# Fitting a Helical Minibinder to a PadR Domain

A surface that mixes exposed hydrophobic side chains, charged groups and bare backbone poses a difficult problem: a binder must cover the nonpolar parts while giving the polar ones partners in place of water. The target here, a transcription regulator PadR N-terminal domain-containing protein from Spirochaetota, presents such a surface across helices, strands and a loop.

Target sequence: MERDEELLEKWKSQFRKGFLELCLLELLSAEGRSYGLAIMERMRDLGLDISEGTLYPLLMRLTKDGSIAASWETPEVGHPRKYYTITSLGATLLSAMIEEYDRSQAVRTGISGGGKAE

Starting minibinder, 86 residues: SSPTVKKLFKMAKELFDIIEEIRELMAKGEDPKRVKELKKKLTKTLKEYRKLLEELKAAGGTPPKIIKKLEDKADEIGNKAEFVLD

Backbone model:
């Protein structure tokens, strides 16, 4: 019982590493620029609870890799905030990631679907 | 060694200290007036830090390694500030 929960959490941790990257790029592509807290809130609303300890290192890595770009904005009212946008490199990578994700789904369903009649 | 670089490192420490005090007071449910004052100071000081860092970058002559350290601090501070200001 406790062991089963432990094994599931280990699997979920590995599964989420690549999945979170895809979700982040897709979120920025579909909804436009955003910032860390808003990303966390939006993901939570969609059913994916992400800690700041997970999200911010990912944002920093994707910025370094060039998949997203970061910029500071200082509004007339409120505090300075760092915004992230998807880059053309990021958009190209996202398209390839979506294709791979769809392929992996087809593999899983092909296995679970068994030998369908040809 | 630049006076502006030294000022920015000092401001970063101040910003971290302000964030931690806000977090502590909010966790205890204490002194909402002090929390409000600290949030204003955090916002103001973060604006000044960003402004000085951009001026330092525009002026040139500062080693890229130092600029990166100051930018990394700005990122960490900004991330933590979101959770106490928003």
């Amino acid at each position: 019982m406790e062991r089963d929960e432990e094994l599931l959490e280990k699997w979920k941790s590995q599964f989420r590493k690549g999945f979170l990257e895809l979700c982040l790029l897709e979120l920025l592509s579909a909804e436009g620029r955003s910032y860390g807290l808003a990303i966390m809130e939006r993901m939570r609303d969609l059913g994916l609870d992400i800690s700041e300890g997970t999200l911010y290192p990912l944002l920093m890595r994707l910025t370094k890799d060039g998949s997203i770009a970061a910029s500071w904005e200082t509004p007339e009212v409120g505090h300075p905030r760092k915004y992230y946008t998807i880059t053309s490199l990021g958009a190209t990578l996202l398209s390839a990631m979506i294709e791979e994700y769809d392929r992996s789904q087809a593999v899983r369903t092909g296995i679970s679907g068994g030998g369908k009649a040809e | 060694s630049s006076p502006t670089v030294k000022k920015l490192f000092k401001m970063a420490k101040e910003l971290f200290d302000i964030i931690e005090e806000i977090r502590e007071l909010m966790a205890k449910g204490e002194d909402p007036k002090r929390v409000k004052e600290l949030k204003k100071k955090l916002t103001k000081t973060l604006k000044e830090y960003r402004k000085l860092l951009e001026e330092l970058k525009a002026a040139g002559g500062t080693p890229p390694k130092i600029i990166k350290k100051l930018e990394d601090k700005a990122d960490e501070i900004g991330n933590k500030a979101e959770f106490v200001l928003d």

Every structure described, and every gain, loss or neutral effect, is a computational estimate rather than a measurement. Each variant is made from the running best, initially the starting design, and compared with it.

## The binder's C-terminal end

The first variant is E82I/L85K, on helix 3. The binder's Glu82 rests against target Leu37 and hydrogen-bonds to its backbone and to target Tyr56, while binder Leu85 lies on target His79. The pair is computed to be strongly unfavorable, and no reliable binding pose emerges. Isoleucine cannot make glutamate's side-chain hydrogen bonds, a plausible cause, although the lysine may contribute.

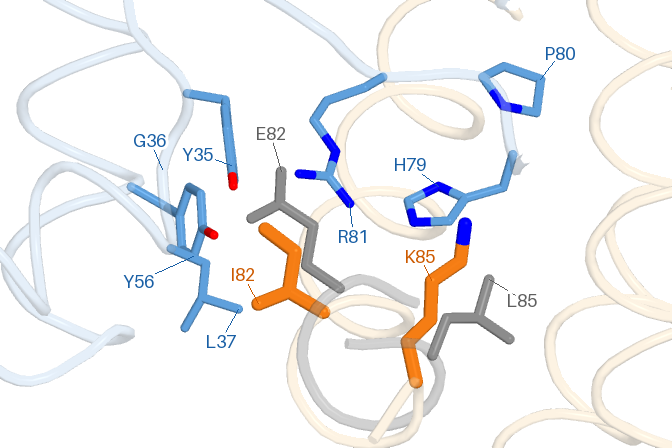
E82I/L85K laid onto the earlier pose, with old side chains gray, new ones orange, and target residues, including Leu37, Tyr56 and His79, blue. These views use one predicted model apiece and draw its polar contacts as dashes; a bond that most other predictions lack is treated as absent in the text.

In F9K/D86N, binder Phe9 has no steady target partner, whereas Asp86 touches the target's Leu37, hydrogen-bonds to its His79 and forms a salt bridge with its Arg81. The computed effect is very unfavorable, leaving the binder's placement uncertain. Neutralizing the aspartate may weaken the bridge, and replacing the phenylalanine could disturb the binder's own fold.

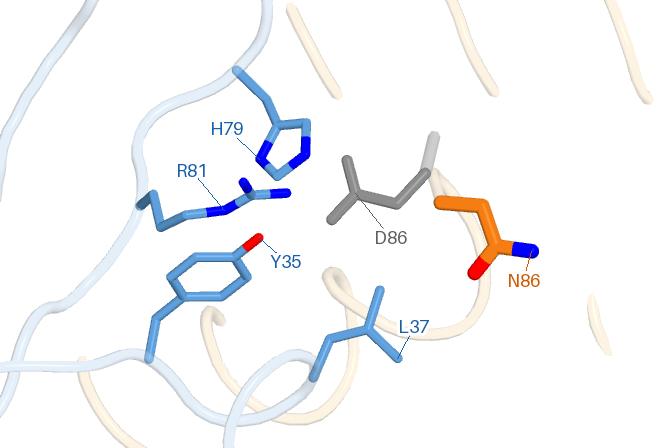
D86N beside target Tyr35, Leu37, His79 and Arg81.

T43I/E82L changes binder Thr43, which meets target His79 from helix 2, and Glu82, the partner of target Leu37 and Tyr56. This variant is computed to be highly unfavorable and yields no dependable pose. Leucine has no polar tip to offer the target backbone, but its effect cannot be separated from that of T43I.

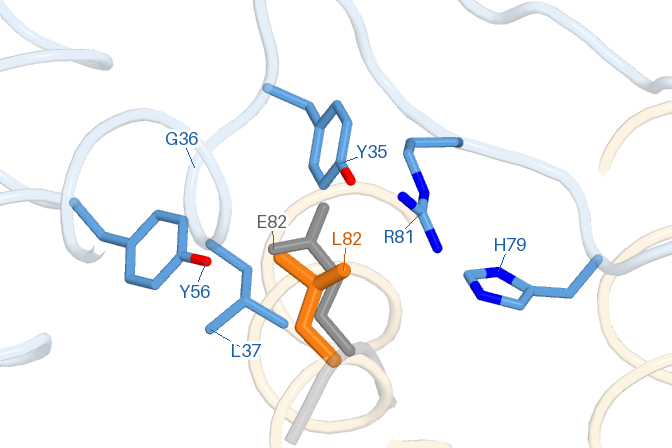
E82L laid onto the earlier pose, near target Gly36, Leu37 and Tyr56.

E82N/D86T replaces the binder's acids beside target Leu37, which also reach target Tyr56, His79 and Arg81. The calculation finds it strongly unfavorable, again without a trustworthy complex. Polarity alone seems insufficient here, and reach or charge probably matters too.

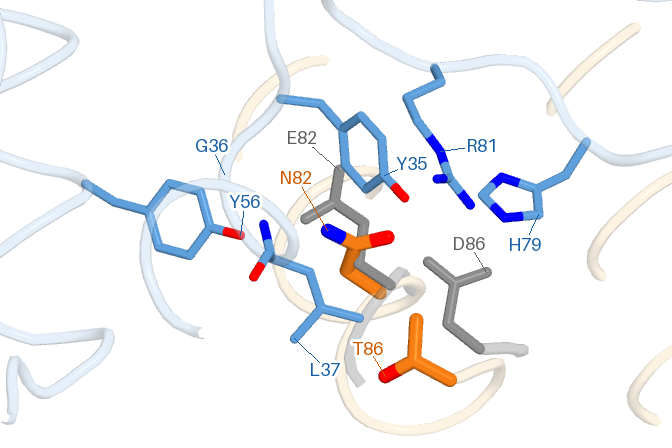
E82N/D86T laid onto the earlier pose, near target Leu37, Tyr56, His79 and Arg81.

## Around the target's Trp72 and Tyr56

In R50L/D75S, binder Arg50 initially lies against target Trp72 and Pro80, and binder Asp75 forms a salt bridge with target Lys82. The pair is computed to be strongly favorable and becomes the running best. Leu50 keeps the same partners, Ser75 hydrogen-bonds to the lysine, and binder Asp72 gains contact with target Met60. Leucine plausibly covers the nonpolar rings without bringing a charge against them, though either change could supply the gain.

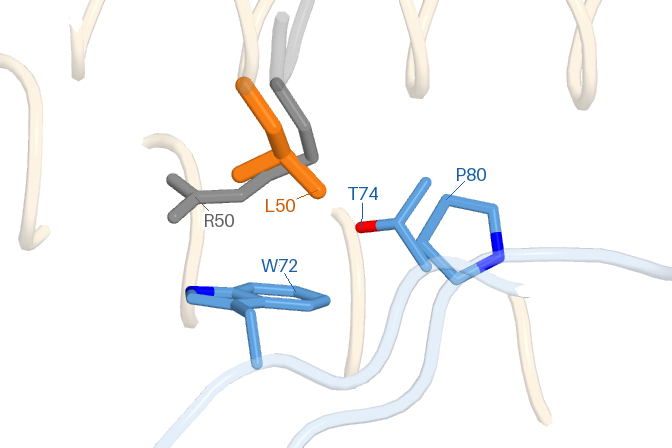
R50L beside target Trp72, Thr74 and Pro80.

Next comes K47M/N79Y. Binder Lys47 touches the target's Thr74 and Pro80 and hydrogen-bonds to its loop backbone at Pro75, Glu76 and Gly78; binder Asn79 touches target Tyr56. The computed result is favorable, and both changes are carried forward. Met47 keeps the packing but loses the hydrogen bonds. Tyr79 spreads across target Gly36, Glu52, Tyr56 and Leu59 and bonds to the Glu52 backbone. Target Tyr56 now hydrogen-bonds to binder Ser75 and the backbone of binder Glu76 instead of binder Glu82, and the contact with target Met60 disappears. The aromatic ring's broad fit may outweigh the losses.

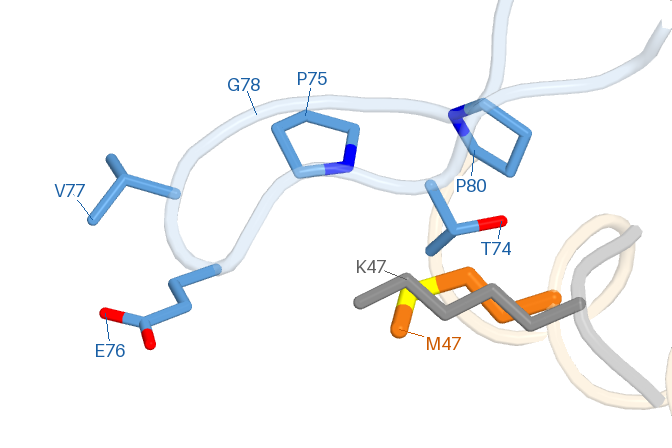
K47M against the target loop from Thr74 to Pro80.

E76K/Y79D alters that tyrosine along with binder Glu76, which leans on target Tyr56. It is computed to be very unfavorable. Lys76 finds no lasting partner, Asp79 touches only the target tyrosine, and binder Ser75 loses its bond to that residue. A short, charged side chain is probably a poor cover for this patch.

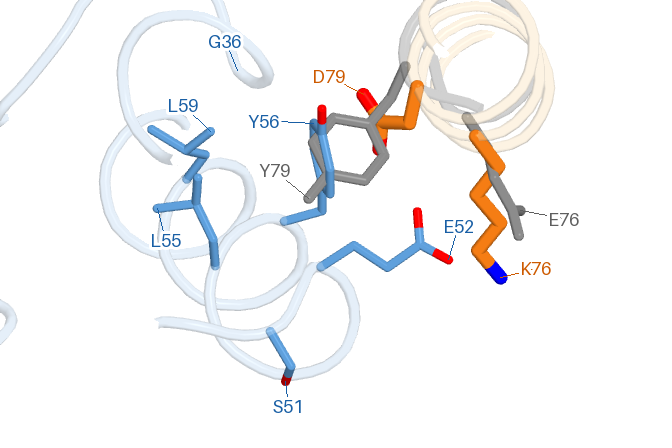
E76K/Y79D near target Gly36, Glu52, Tyr56 and Leu59.

## Around the target's Leu37 and His79

A74D/L85S changes binder Ala74, which only grazes target Trp72, and Leu85, which rests on target His79. A strongly unfavorable result is computed, with no well-defined pose. An aspartate may be costly to shield from water here, and serine offers the histidine little surface, but both explanations are tentative.

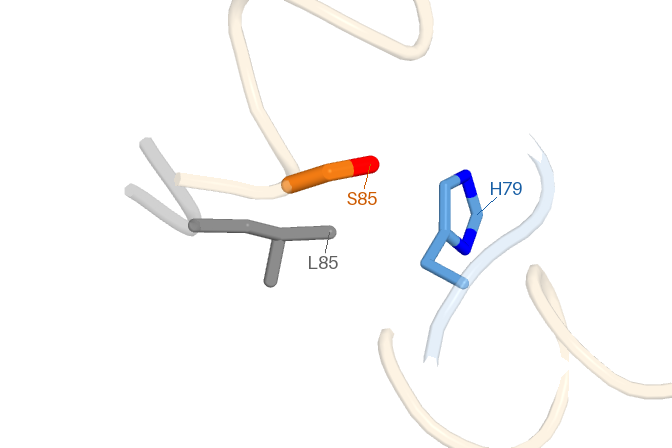
L85S beside target His79.

With E76L/E82I, the binder gives up the glutamate beside target Tyr56 and the one that now touches target Tyr35 and bonds to the backbone of target Gly36 and Leu37. The variant is computed to be highly unfavorable. Leu76 preserves its predecessor's contacts, whereas Ile82 meets target Tyr35, Leu37 and Arg81 without hydrogen bonds. Backbone NH groups at the start of a helix need acceptors, so leaving them unpaired is the likely cost.

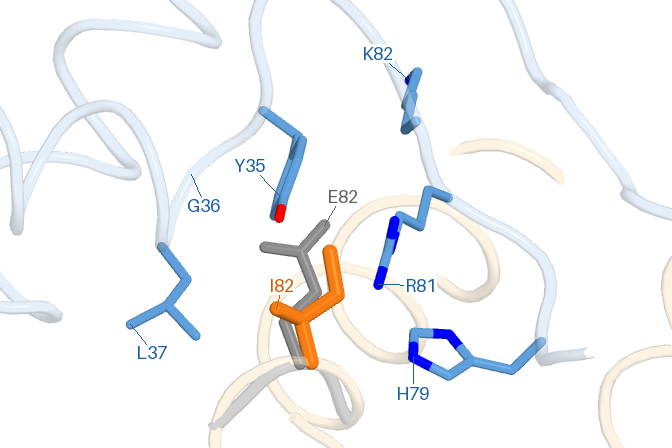
E82I among target Tyr35, Gly36, Leu37 and Arg81.

L50V/L85E replaces the binder leucines lying on target Trp72 and Pro80 and on target His79, respectively. The prediction is strongly unfavorable. Both new residues keep those partners, and some packing is added along the target loop, but binder Asp86 loses target Leu37, His79 and Arg81. A neighboring negative charge may displace it, and the shorter valine may also fit less closely.

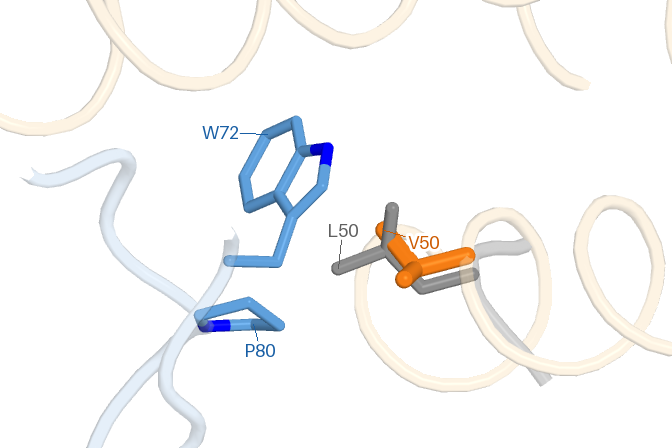
L50V beside target Trp72 and Pro80.

In R23Q/L85P, binder Arg23 starts in a salt bridge with target Glu52, and Leu85 against target His79. These changes are computed to be very unfavorable. Neither replacement holds a contact, binder Phe83 and Asp86 leave target Leu37, and binder Ser75 loses its bond to target Tyr56. Proline may distort the end of helix 3, compounding the missing bridge.

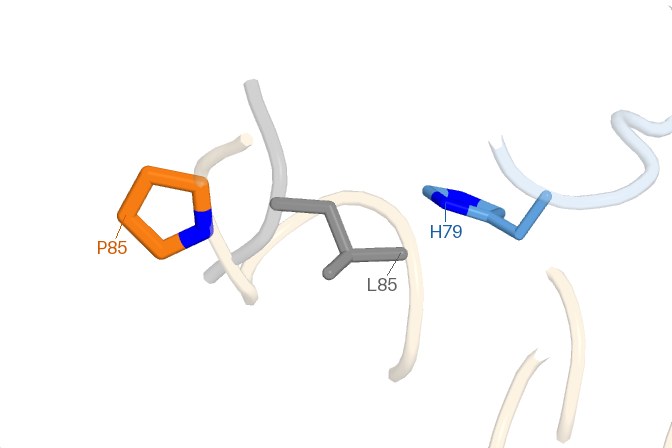
L85P beside target His79.

## The target's loop and the neighboring helices

M47K/E82Q changes binder Met47, against target Thr74 and Pro80, and Glu82, bonded to the backbone of target Gly36 and Leu37. The computed effect is roughly neutral, so the running best stands. Lys47 regains its loop hydrogen bonds, and Gln82 keeps the bond to Leu37 but not Gly36. Glutamine may be an adequate substitute, or its cost may cancel a gain from lysine.

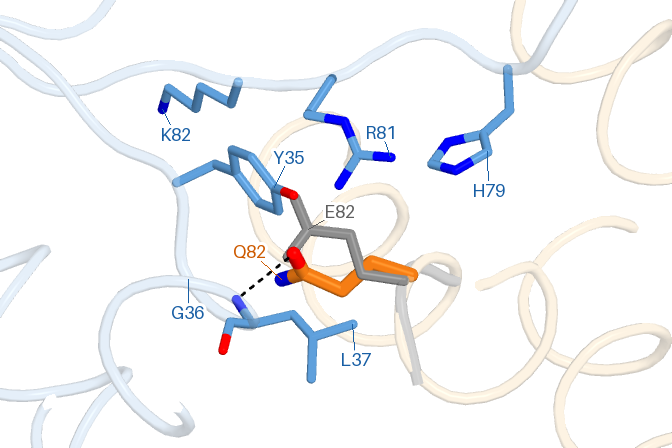
E82Q near target Tyr35, Gly36 and Leu37.

M47K/E76M pairs the same change at the loop with replacement of binder Glu76, beside target Tyr56. This combination is computed to be favorable and becomes the running best. Lys47 again bonds to the backbone of target Pro75, Glu76 and Gly78, while binder Met76 retains the packing and backbone bond to the tyrosine. Lysine's ammonium group suits exposed carbonyls, and methionine may suit an aromatic neighbor, so either could help.

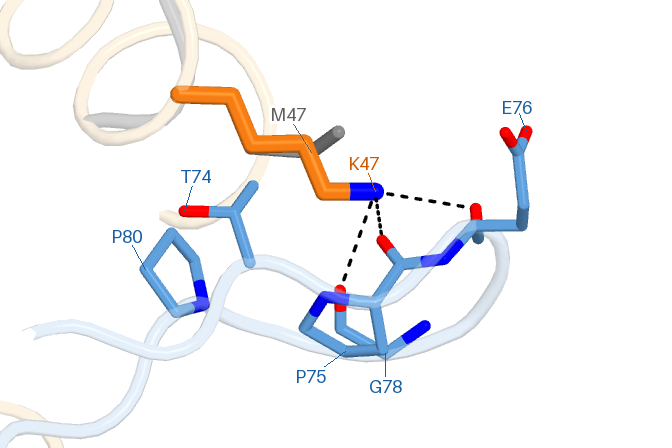
M47K beside target Thr74, Pro75, Glu76, Gly78 and Pro80.

L46I/K47T alters binder Leu46, which touches target Pro80, and the loop-binding Lys47. The computed outcome is unfavorable. Ile46 still meets the proline, but Thr47 only brushes target Thr74 and Pro80. Threonine appears too short to reach the loop carbonyls.

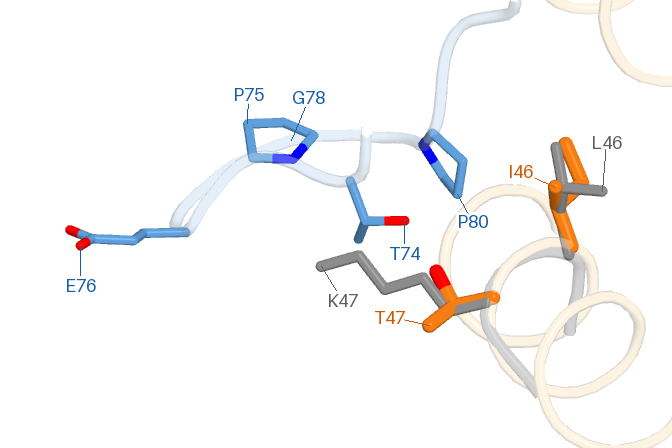
L46I/K47T along the target loop from Thr74 to Pro80.

L50R/Y79D replaces binder Leu50, on target Trp72 and Pro80, and Tyr79, on target Gly36, Glu52 and Tyr56. It is computed to be strongly unfavorable, and the binder cannot be placed reliably. Introducing charge at both packing sites is a plausible cause.

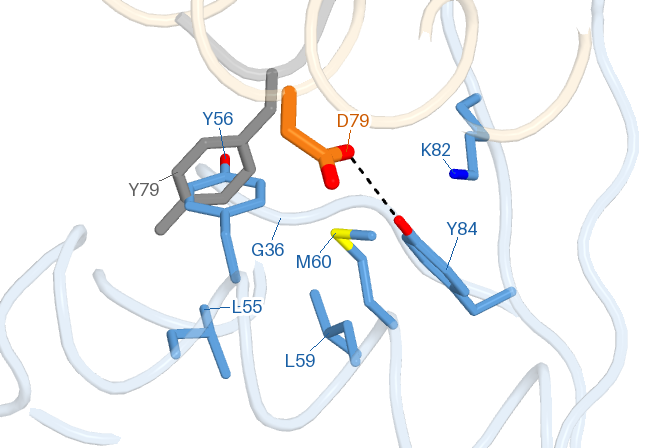
Y79D near target Gly36, Leu55, Tyr56 and Leu59.

L46F/Y79N changes the same binder tyrosine together with Leu46, the neighbor of target Pro80. The calculation gives a highly unfavorable result. Although Phe46 adds contact with target Trp72, Asn79 reaches only target Tyr56, which loses its hydrogen bonds to binder Ser75 and Met76. Since asparagine is neutral, the missing ring may matter apart from any charge.

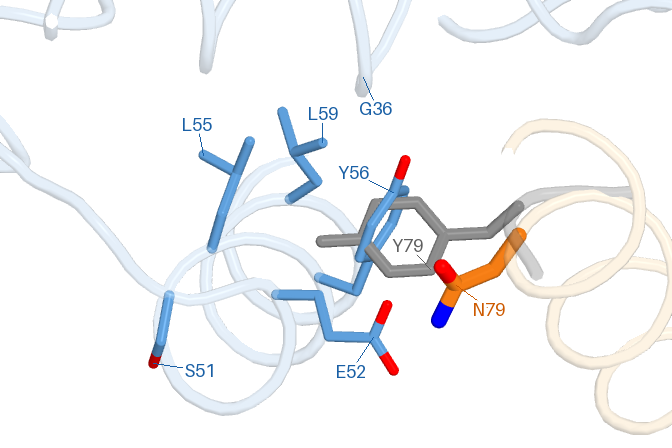
Y79N near target Gly36, Glu52, Tyr56 and Leu59.

## The salt bridges and their neighbors

In M76I/D86E, binder Met76 begins on target Tyr56, and Asp86 among target Leu37, His79 and Arg81. The pair is computed to make little difference and is not retained. Ile76 preserves the contacts, and Glu86 keeps the salt bridge and other partners while adding a hydrogen bond to target Tyr35. Both positions seem to accept chemically similar residues.

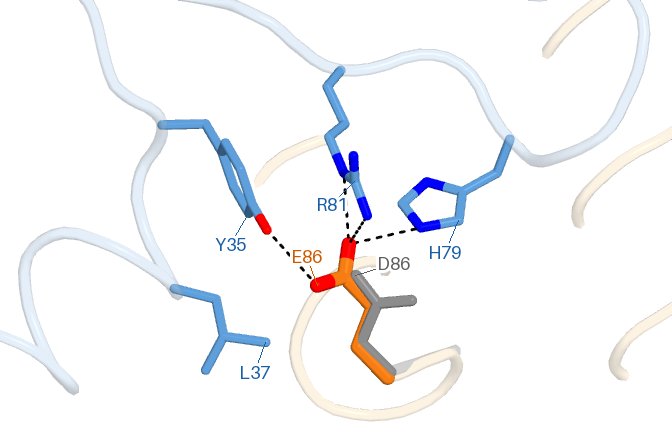
D86E among target Tyr35, Leu37, His79 and Arg81.

R23A/T43L changes binder Arg23, paired with target Glu52, and Thr43, against target His79. This variant is computed to be unfavorable. Leu43 still touches the histidine, but Ala23 has no stable contact, making the lost salt bridge the likelier cause.

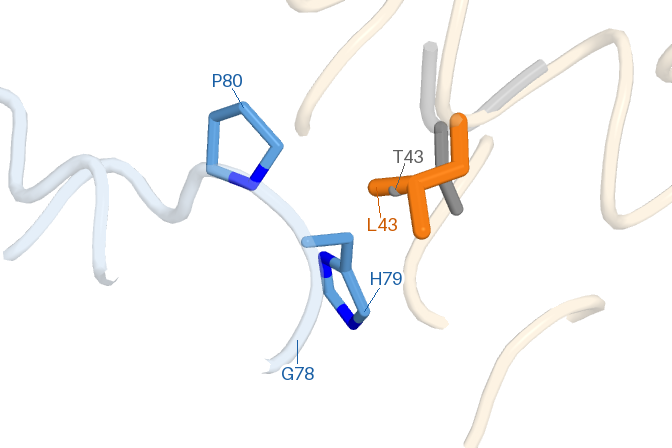
T43L beside target Gly78, His79 and Pro80.

## The whole interface

The best design overall carries R50L/D75S/E76M/N79Y, with Lys47 restored. It is computed to be far more favorable than the start, and its interface is predicted with confidence.

Final sequence: SSPTVKKLFKMAKELFDIIEEIRELMAKGEDPKRVKELKKKLTKTLKEYLKLLEELKAAGGTPPKIIKKLEDKASMIGYKAEFVLD

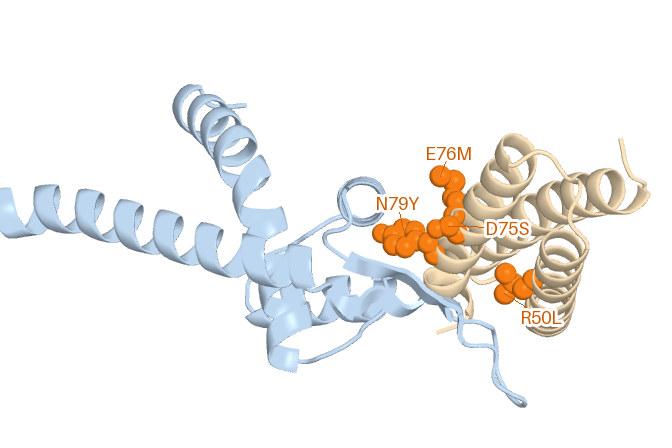
The final complex, with the target pale blue, the binder pale orange, and side chains that differ from the start as orange spheres.

The predictions favor a binder that combines nonpolar packing with hydrogen bonds to the target's backbone, although paired changes leave individual contributions uncertain. On helix 3, they favor tyrosine at 79 against target Tyr56, supported by serine at 75 and methionine or isoleucine at 76. Position 82 appears to need a long hydrogen-bond acceptor, glutamate or perhaps glutamine, facing the backbone at target Gly36 and Leu37. Leucine at 85 covers target His79, and an acid at 86 pairs with target Arg81. Binder Phe83, never varied, lies on target Leu37, Met40 and Glu52.

On helix 2, the predictions favor leucines at 46 and 50 for the target's Trp72 and Pro80 patch, and lysine at 47 for its loop carbonyls. Arginine at 23 on helix 1 complements target Glu52. They argue against aliphatic or short residues at binder position 82, small polar residues at 79, charged residues, serine or proline at 85, and removing the charge at 23 or 86.